# Substitutions in a nanobody against a GNAT family acetyltransferase

The target is a GNAT family acetyltransferase: MKYQISVAEIQDTETLVQFQLAMAQESEGTQLDYVTVREGVKNAIEDESKAIYLIARNEDNEAIGSLMLTTEWSDWNNTRYYWIQSVYVHPEFRRQGVFRELFEFARVIAENDNAGALRLYVDKENIVAQKVYQSLGMHDSHYLMYEL

The starting nanobody, numbered sequentially along its chain, is: QVQLQESGGGLVQPGSSLRLSCAASGFSLRLHYMHWVRQAPGKGPEWVSIISQVGDETNYATSVKGRFSISRDNPSKTLYLQMNSLRPEDSAVYYCARDRYLRRDPDDPDGDYDYRGQGTQVTVSS

In silico complex, binder last:
């Protein structure tokens, strides 16, 4: 295995913060507030009920990607649905299977917790990402997302 | 903080059985591969066994295969090692250890542990 996946710990906080800052700038042109993101990441690492971060490292032990898992309760299935969020892969390591490895471990975590589904949301115009998700066996939902 | 606390060791005669327990706190036990490792006086650590996140894959060192059984109870955050047909050469301090990575080949368990407990002494003598 070329990449190793682990659950992020408190010592990974700064790395995850930098990934989120880079993702926001790259994807949306948004400069996130460093202090807010740092506290958000730290709080999530310290409380599994908020989130689980997965981090990918290459053979040189360099962090090259991450994702975050959150959950929601399904009263219909008496179990949780898992959500993949905050996906980032360092540009130099894209198209080399890093996200596929992160995704596969996210799927194992969800399956081990008897999850009702593994979900994500993606920009309607981001066709490249949508094709990646389809290649992993995901499909679009019948639902629209509305927000206030 | 991550904590692992072993218990259940003792002084027993050859052929006896013991069950070791490892209480985990400060992390989500269910997300991690876990190991038992032992260390006899004057020797380096010896890997004993590995178990997957939900217990569906296990493996053992050749020296204990068929005699030892690893198991886990994720709701109670507890790991176990059932040791049967104990021999004097099984005498050691036994540690539970958390695998650093979330994916392992159980047939080639790399001993890259990021945490272990303080251990429990097992002494087998006539």
């Amino acid at each position: 295995m070329k990449y190793q996946i682990s659950v992020a710990e408190i010592q990974d906080t700064e790395t995850l913060v930098q990934f989120q800052l880079a993702m926001a700038q790259e994807s949306e042109g948004t400069q996130l507030d460093y202090v807010t993101v740092r506290e958000g990441v730290k709080n999530a690492i310290e409380d599994e009920s908020k989130a689980i971060y997965l981090i990918a490292r290459n053979e040189d032990n360099e962090a090259i990607g991450s994702l975050m898992l959150t959950t929601e309760w399904s009263d219909w299935n008496n179990t949780r649905y898992y959500w993949i969020q905050s996906v980032y892969v360092h540009p130099e390591f894209r198209r080399q299977g890093v996200f596929r490895e992160l995704f596969e471990f996210a799927r194992v975590i969800a399956e081990n917790d008897n999850a009702g589904a593994l979900r994500l949301y993606v920009d309607k115009e981001n066709i490249v990402a949508q094709k990646v998700y389809q290649s992993l066996g995901m499909h679009d939902s019948h639902y629209l997302m509305y927000e206030l | 903080q991550v904590q692992l606390q072993e218990s259940g060791g003792g002084l027993v005669q050859p052929g006896s059985s013991l069950r070791l327990s490892c209480a985990a706190s400060g992390f989500s036990l269910r997300l991690h591969y876990m190991h038992w490792v032992r260390q006899a006086p004057g020797k380096g650590p010896e890997w004993v066994s590995i178990i997957s996140q939900v217990g569906d894959e296990t493996n053992y060192a050749t020296s204990v295969k068929g005699r030892f059984s690893i198991s886990r109870d994720n709701p109670s955050k507890t790991l176990y090692l059932q040791m049967n047909s104990l021999r004097p050469e099984d005498s050691a301090v036994y540690y539970c250890a958390r695998d650093r990575y979330l994916r392992r080949d159980p047939d080639d368990p790399d001993g890259d542990y990021d945490y272990r407990g303080q251990g429990t002494q097992v002494t087998v003598s006539s």

All structures here, and all verdicts on whether binding rises, falls or holds, are computed rather than measured.

## D99P+Y101F+R104K

Is the D99P+Y101F+R104K candidate a better binder than the starting design?

Yes, it is predicted to be better, and it becomes the working design. In the binder's CDR3 loop, Phe101 rests against target Gln4 as tyrosine did, while positions 99 and 104 make no lasting target contact before or after. Binder Arg103 gains a hydrogen bond to the backbone of target Tyr3. The substitutions arrive together, so none can take the credit alone.

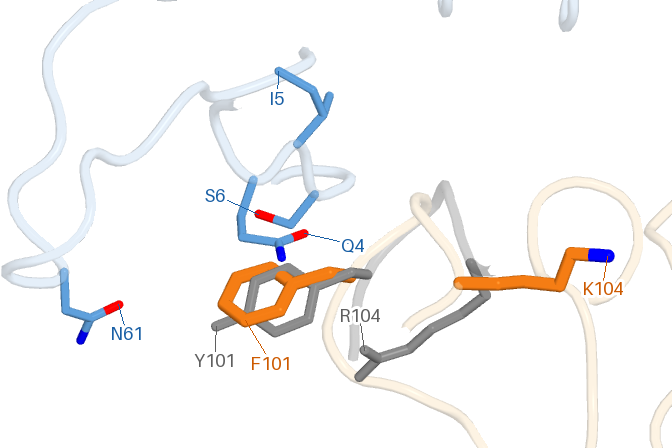
Y101F and R104K with target Gln4, Ile5, Ser6 and Asn61, showing old side chains in gray, new ones in orange and target residues in blue. Throughout, dashed lines are the polar contacts of just the one model drawn; a bond that most other predictions lack is treated as absent in the text.

## G55L+F101V+R103Y

G55L+F101V+R103Y: keep or toss, as far as binding goes?

Toss; predicted binding worsens sharply. The candidate cannot be placed reliably on the target, so its contacts are unknown. Binder Gly55, in CDR2, had no stable contact, but Phe101 lay against target Gln4, and Arg103 engaged target Tyr3, Glu101 and Phe105. Tyrosine lacks the charge for the Glu101 salt bridge, though that need not be the cause.

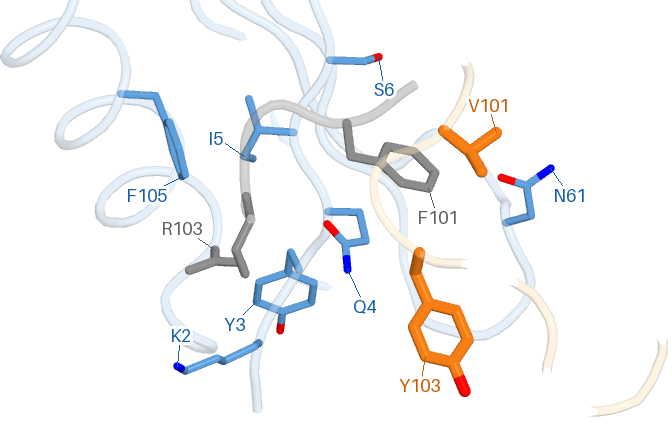
R103Y and F101V laid onto the working design's pose, with target Lys2, Tyr3, Gln4 and Phe105.

## L31E+F101Y+R103V

What happens to binding with L31E+F101Y+R103V?

It likely drops a long way, and no dependable bound structure emerges. In the working design, CDR1 residue Leu31 nestles against target Val7, Ile52 and Ile109, a hydrophobic patch that should suit charged glutamate poorly. That possible cost cannot be separated from those of the CDR3 substitutions.

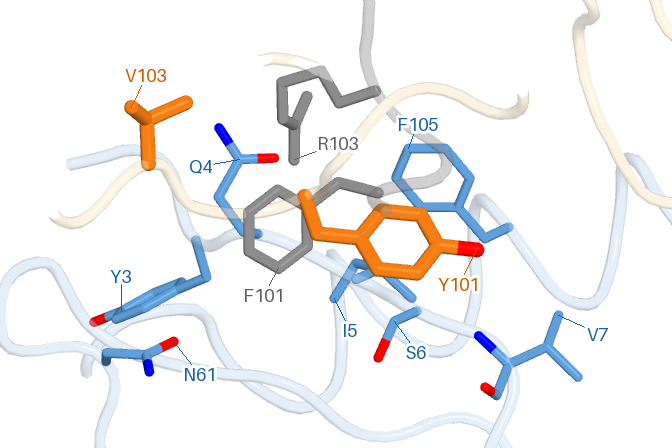
R103V and F101Y overlaid on the working design's pose, near target Tyr3, Gln4, Ile5 and Phe105.

## F101I

Is F101I a gain or a loss for binding?

A large loss, by prediction. Binder Ile101 still meets target Gln4, but its neighbors shift: Arg100 loses a hydrogen bond to target Asn61, and Arg103 loses its bond to target Tyr3. New contacts from binder Lys104 to target Glu101 and Phe105 do not compensate. Replacing a flat ring with a branched side chain may alter how the loop sits.

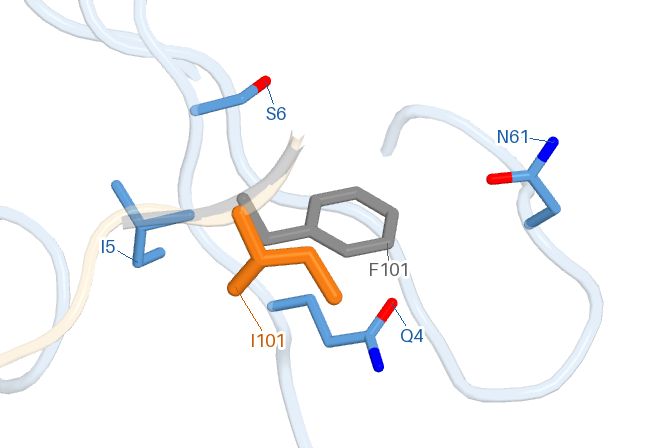
F101I with target Gln4, Ile5, Ser6 and Asn61.

## R30A+R100N+F101N

Could R30A+R100N+F101N cost the binder some of its grip?

Yes, the modelled grip loosens greatly, leaving no trustworthy placement. Alanine cannot make the salt bridge from CDR1 residue Arg30 to target Glu48. The asparagines, meanwhile, replace the long arginine that reached target Asn61 and the ring that leaned on target Gln4. Any of these could contribute.

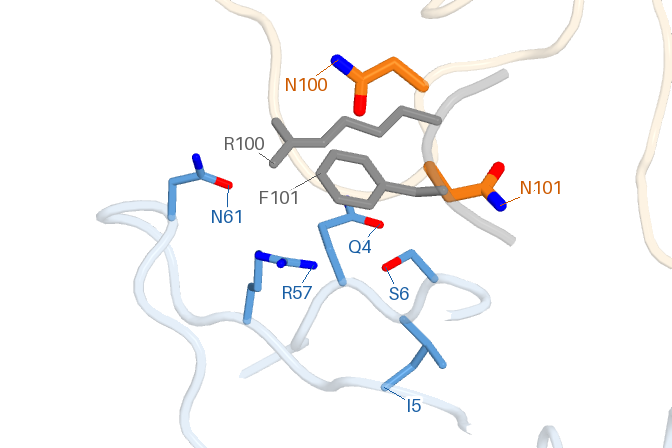
F101N and R100N laid onto the working design's pose, with target Gln4, Arg57 and Asn61.

## R100D

If the binder carried R100D, would it bind more strongly?

No, binding is expected to be far weaker, and the bound arrangement is uncertain. Binder Arg100 sits near the like charge of target Arg57, so an acid might seem a natural fit. However, arginine also hydrogen bonds to target Asn61, and its reach may matter more than the repulsion.

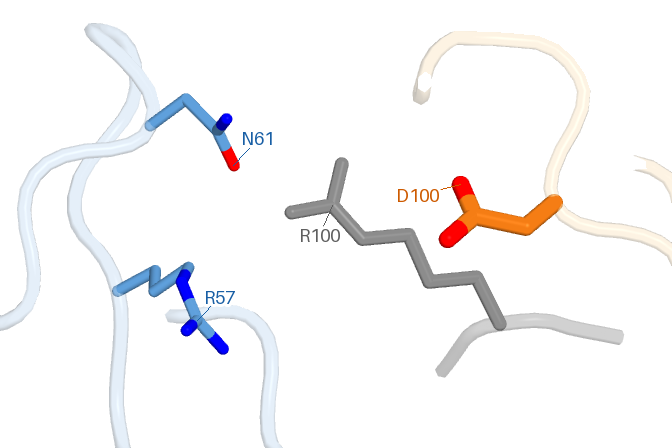
R100D overlaid on the working design's pose, beside target Arg57 and Asn61.

## R100G

Does the R100G candidate bind better than the working design?

No, it is predicted to be a much poorer binder, again without a reliable pose. Glycine removes the positive charge near target Arg57, but offers no side chain to target Asn61 and makes the loop more flexible. Together with R100D, this suggests that the arginine contributes more than its charge costs.

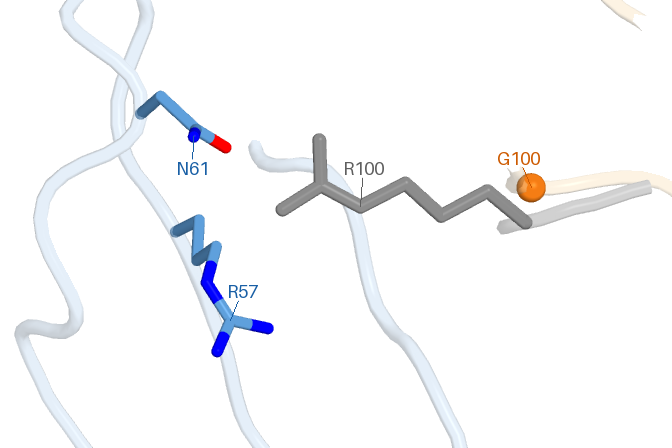
R100G laid onto the working design's pose, beside target Arg57 and Asn61.

## R103M

Should R103M be kept or discarded?

Kept; computed binding improves, and this becomes the working design. Binder Arg103 had a hydrogen bond to target Tyr3, a salt bridge with target Glu101 and packing against target Phe105, whereas methionine only grazes that ring. Binder Lys104 now takes over the salt bridge and the packing. A flexible, neutral residue at 103 may let the lysine settle there without a competing positive charge.

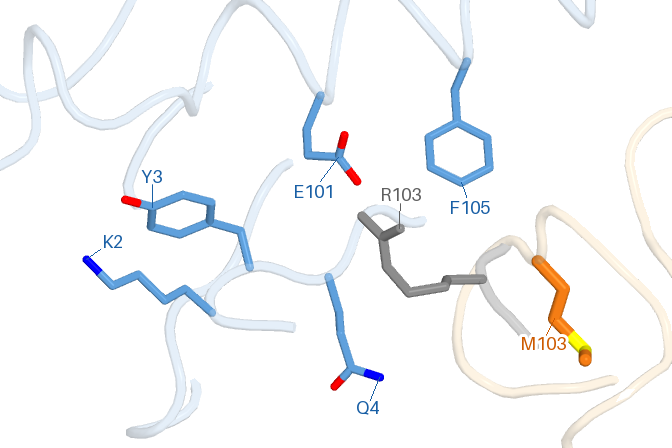
R103M with target Lys2, Tyr3, Gln4, Glu101 and Phe105.

## D105S

How does binding respond to D105S?

It likely goes up, and the substitution joins the working design. Neither aspartate nor serine at this CDR3 position touches the target consistently, so the contacts do not explain the gain. An effect on the loop's shape or charge is possible.

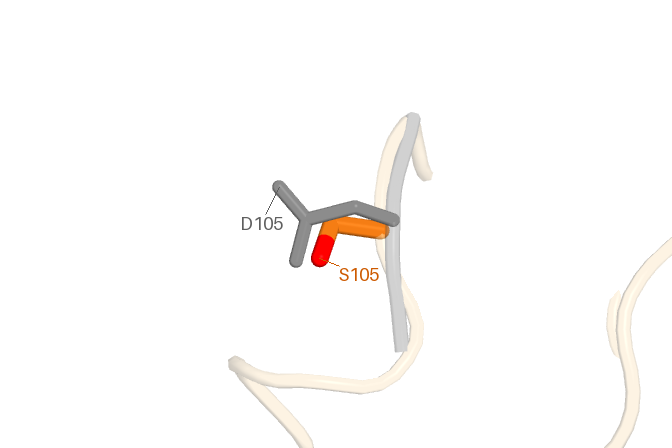
D105S, with no target residue close enough to be drawn.

## F101Y+K104R+D110E

Does F101Y+K104R+D110E amount to a gain or a loss?

A predicted loss. Binder Tyr101 keeps target Gln4 but lacks the contact with target Ile5 that Phe101 now makes. Binder Arg104 preserves the lysine's contacts, while Glu110, also in CDR3, gives up aspartate's faint touch on target Gln4. Reduced packing is a plausible cause, but no substitution is isolated.

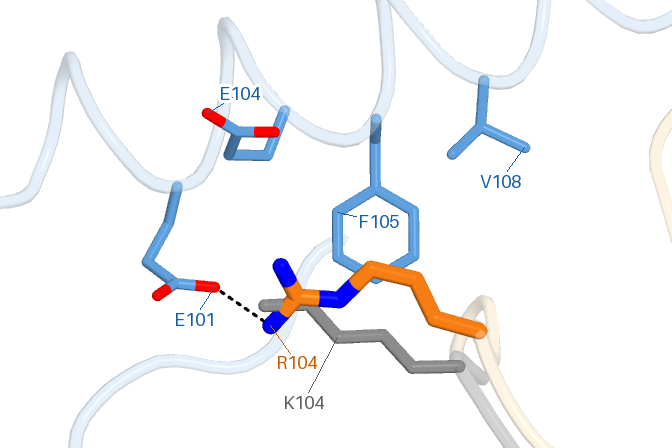
K104R with target Glu101, Glu104, Phe105 and Val108.

## F101Q

Might F101Q loosen the binder's hold on the target?

Yes, the hold is predicted to loosen. Glutamine stays against target Gln4 but loses target Ile5, and binder Arg100 no longer bonds to target Asn61. A polar amide is probably a poorer partner for isoleucine than a phenyl ring is. Since F101I also fared badly, shape seems to count alongside hydrophobicity.

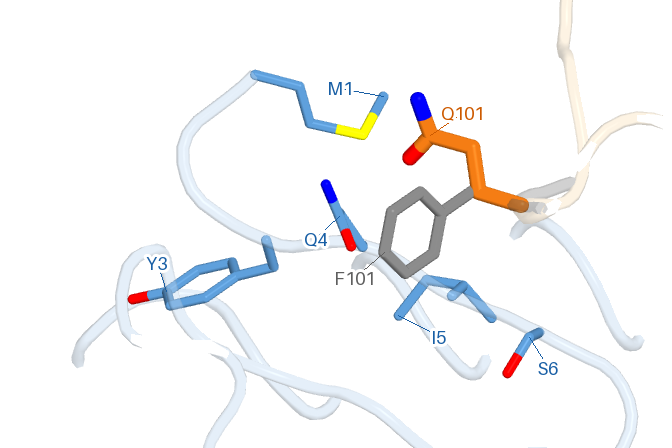
F101Q with target Tyr3, Gln4, Ile5 and Ser6.

## M103F

Would binding get stronger with M103F?

No, it is expected to weaken. Like methionine, phenylalanine only brushes target Phe105, so the added ring brings no evident stacking. Binder Arg100 also ends up near the positive charge of target Arg57 again. The stiffer side chain may nudge the loop, though the contacts leave the cause unclear.

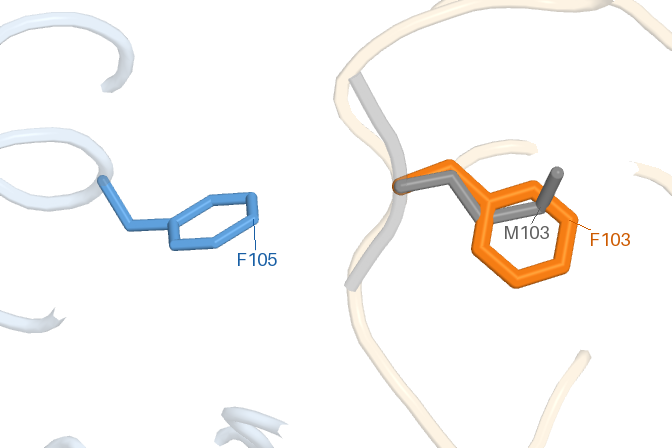
M103F beside target Phe105.

## F27R

Is the F27R version a better binder than the working design?

No, the two are on par in the predictions, and Phe27 stays. This CDR1 residue only skims target Glu9, whereas arginine forms a salt bridge with it and a hydrogen bond to the backbone of target Ala8. Binder Tyr115 also bonds to Glu9, packing against target Ser6 passes from binder Leu102 to Phe101, and binder Arg100 nears target Arg57. The new polar contacts may only just repay the cost of shedding water.

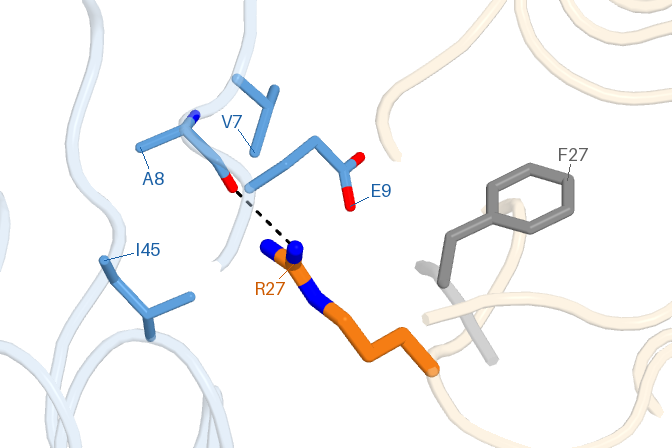
F27R with target Val7, Ala8, Glu9 and Ile45.

## F101V+L102P+M103R

F101V+L102P+M103R: one to keep or one to drop?

Drop it; modelled binding is far worse, with no convincing pose. In the working design, Leu102 lies against target Ile5, Ser6, Val7 and Phe105, and its backbone hydrogen bonds to that of Ile5. Proline lacks a backbone NH and constrains the chain, so it could disrupt this pairing with the target's strand. The flanking substitutions also remove the favored Phe101 and Met103, so proline cannot be blamed alone.

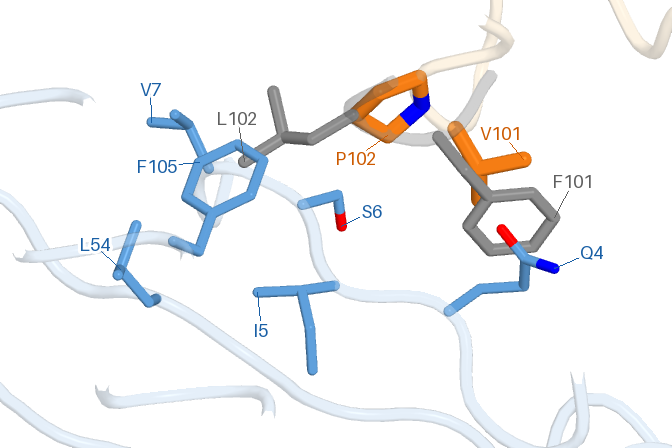
L102P and F101V with target Gln4, Ile5, Ser6, Val7 and Phe105.

## V54I+F101V+K104Y

What does V54I+F101V+K104Y do to binding?

It likely falls steeply. In CDR2, Ile54 meets target Asn112 as valine did. Binder Val101 loses target Ile5, and Arg100 moves its hydrogen bond from target Asn61 to Gln4. Binder Tyr104 lies against target Glu104 and Phe105, but offers target Glu101 a hydrogen bond in place of a salt bridge. Either CDR3 substitution could account for much of the fall.

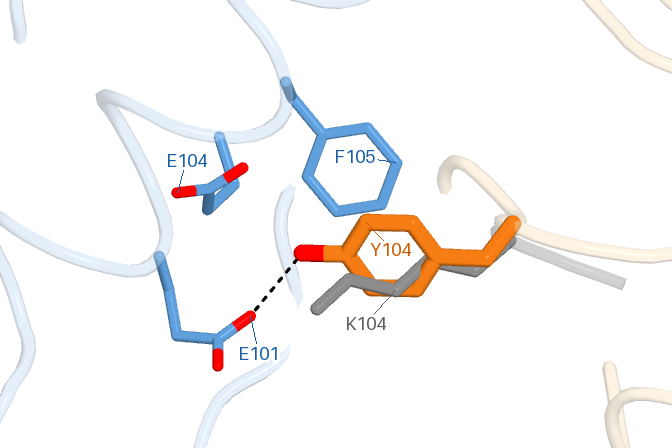
K104Y with target Glu101, Glu104 and Phe105.

## R98Y

Does binding gain or lose from R98Y?

It is predicted to lose heavily, and the candidate has no well-defined position on the target. Arg98, at the start of the binder's CDR3, forms a salt bridge with target Glu9. Neutral tyrosine cannot reproduce that pairing, which suggests the charge helps anchor the loop.

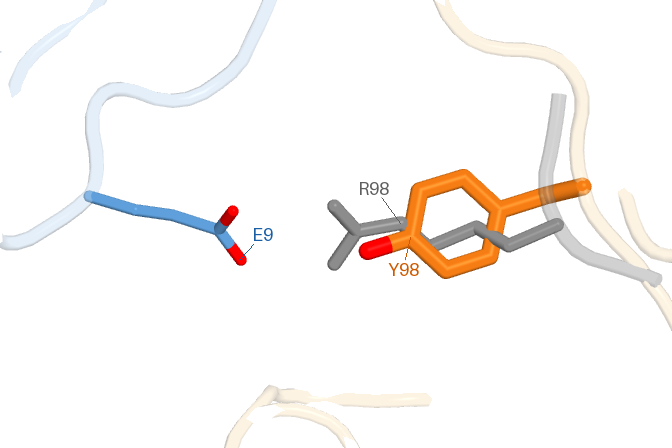
R98Y overlaid on the working design's pose, beside target Glu9.

## H32Y

With H32Y in place, would the binder hold on more strongly?

No, computed binding stays about the same, and His32 is retained. Both histidine and tyrosine at this CDR1 position rest on target Val7, so either ring seems to supply enough surface.

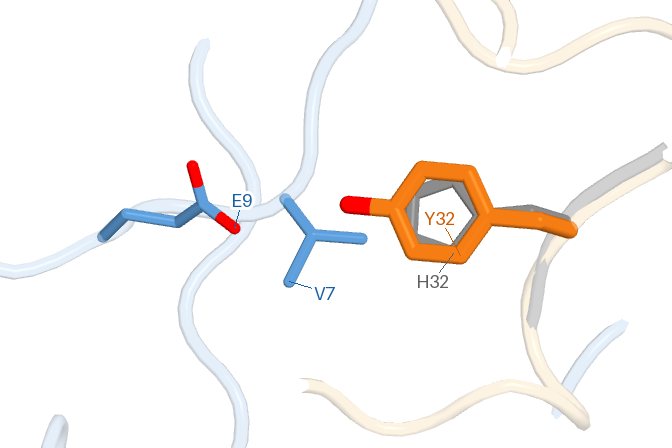
H32Y with target Val7 and Glu9.

## The design with D99P+Y101F+R103M+R104K+D105S

The best design overall, predicted to bind far better than the starting nanobody, is: QVQLQESGGGLVQPGSSLRLSCAASGFSLRLHYMHWVRQAPGKGPEWVSIISQVGDETNYATSVKGRFSISRDNPSKTLYLQMNSLRPEDSAVYYCARPRFLMKSPDDPDGDYDYRGQGTQVTVSS

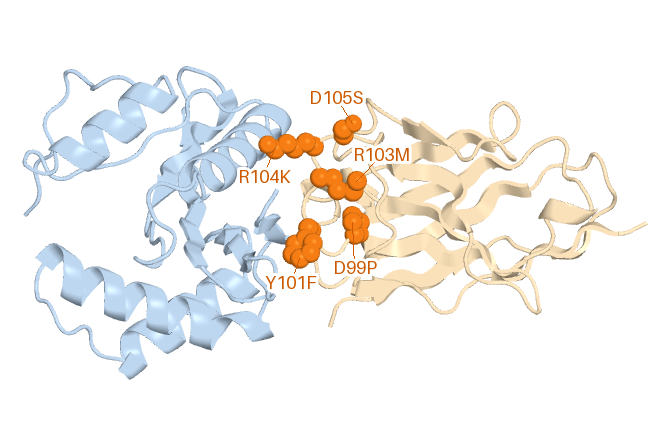
The whole final complex, with the target in pale blue, the binder in pale orange and the side chains that differ from the start as orange spheres.

What does this target want from a binder?

The predictions favor hydrophobic contacts along the target's Gln4 to Val7 strand. Binder Leu102 pairs with its backbone, Phe101 covers Gln4 and Ile5, and Leu31 and a ring at position 32 meet Val7. The case for the leucines rests mainly on their contacts, since neither is changed alone.

Around this core, the predictions favor long, positive binder side chains: Arg98 for target Glu9, Arg100 for target Asn61 and, with less direct evidence, Lys104 for target Glu101 and Arg30 for target Glu48. They prefer methionine to arginine or phenylalanine at binder position 103, and serine to aspartate at 105, although these residues have little or no contact with the target.

They argue against replacing binder Phe101 with a branched or polar residue, trading Arg98 for tyrosine, or removing Arg100 to relieve an apparent charge clash. Extra polar contacts, as at binder position 27, do not necessarily improve predicted binding.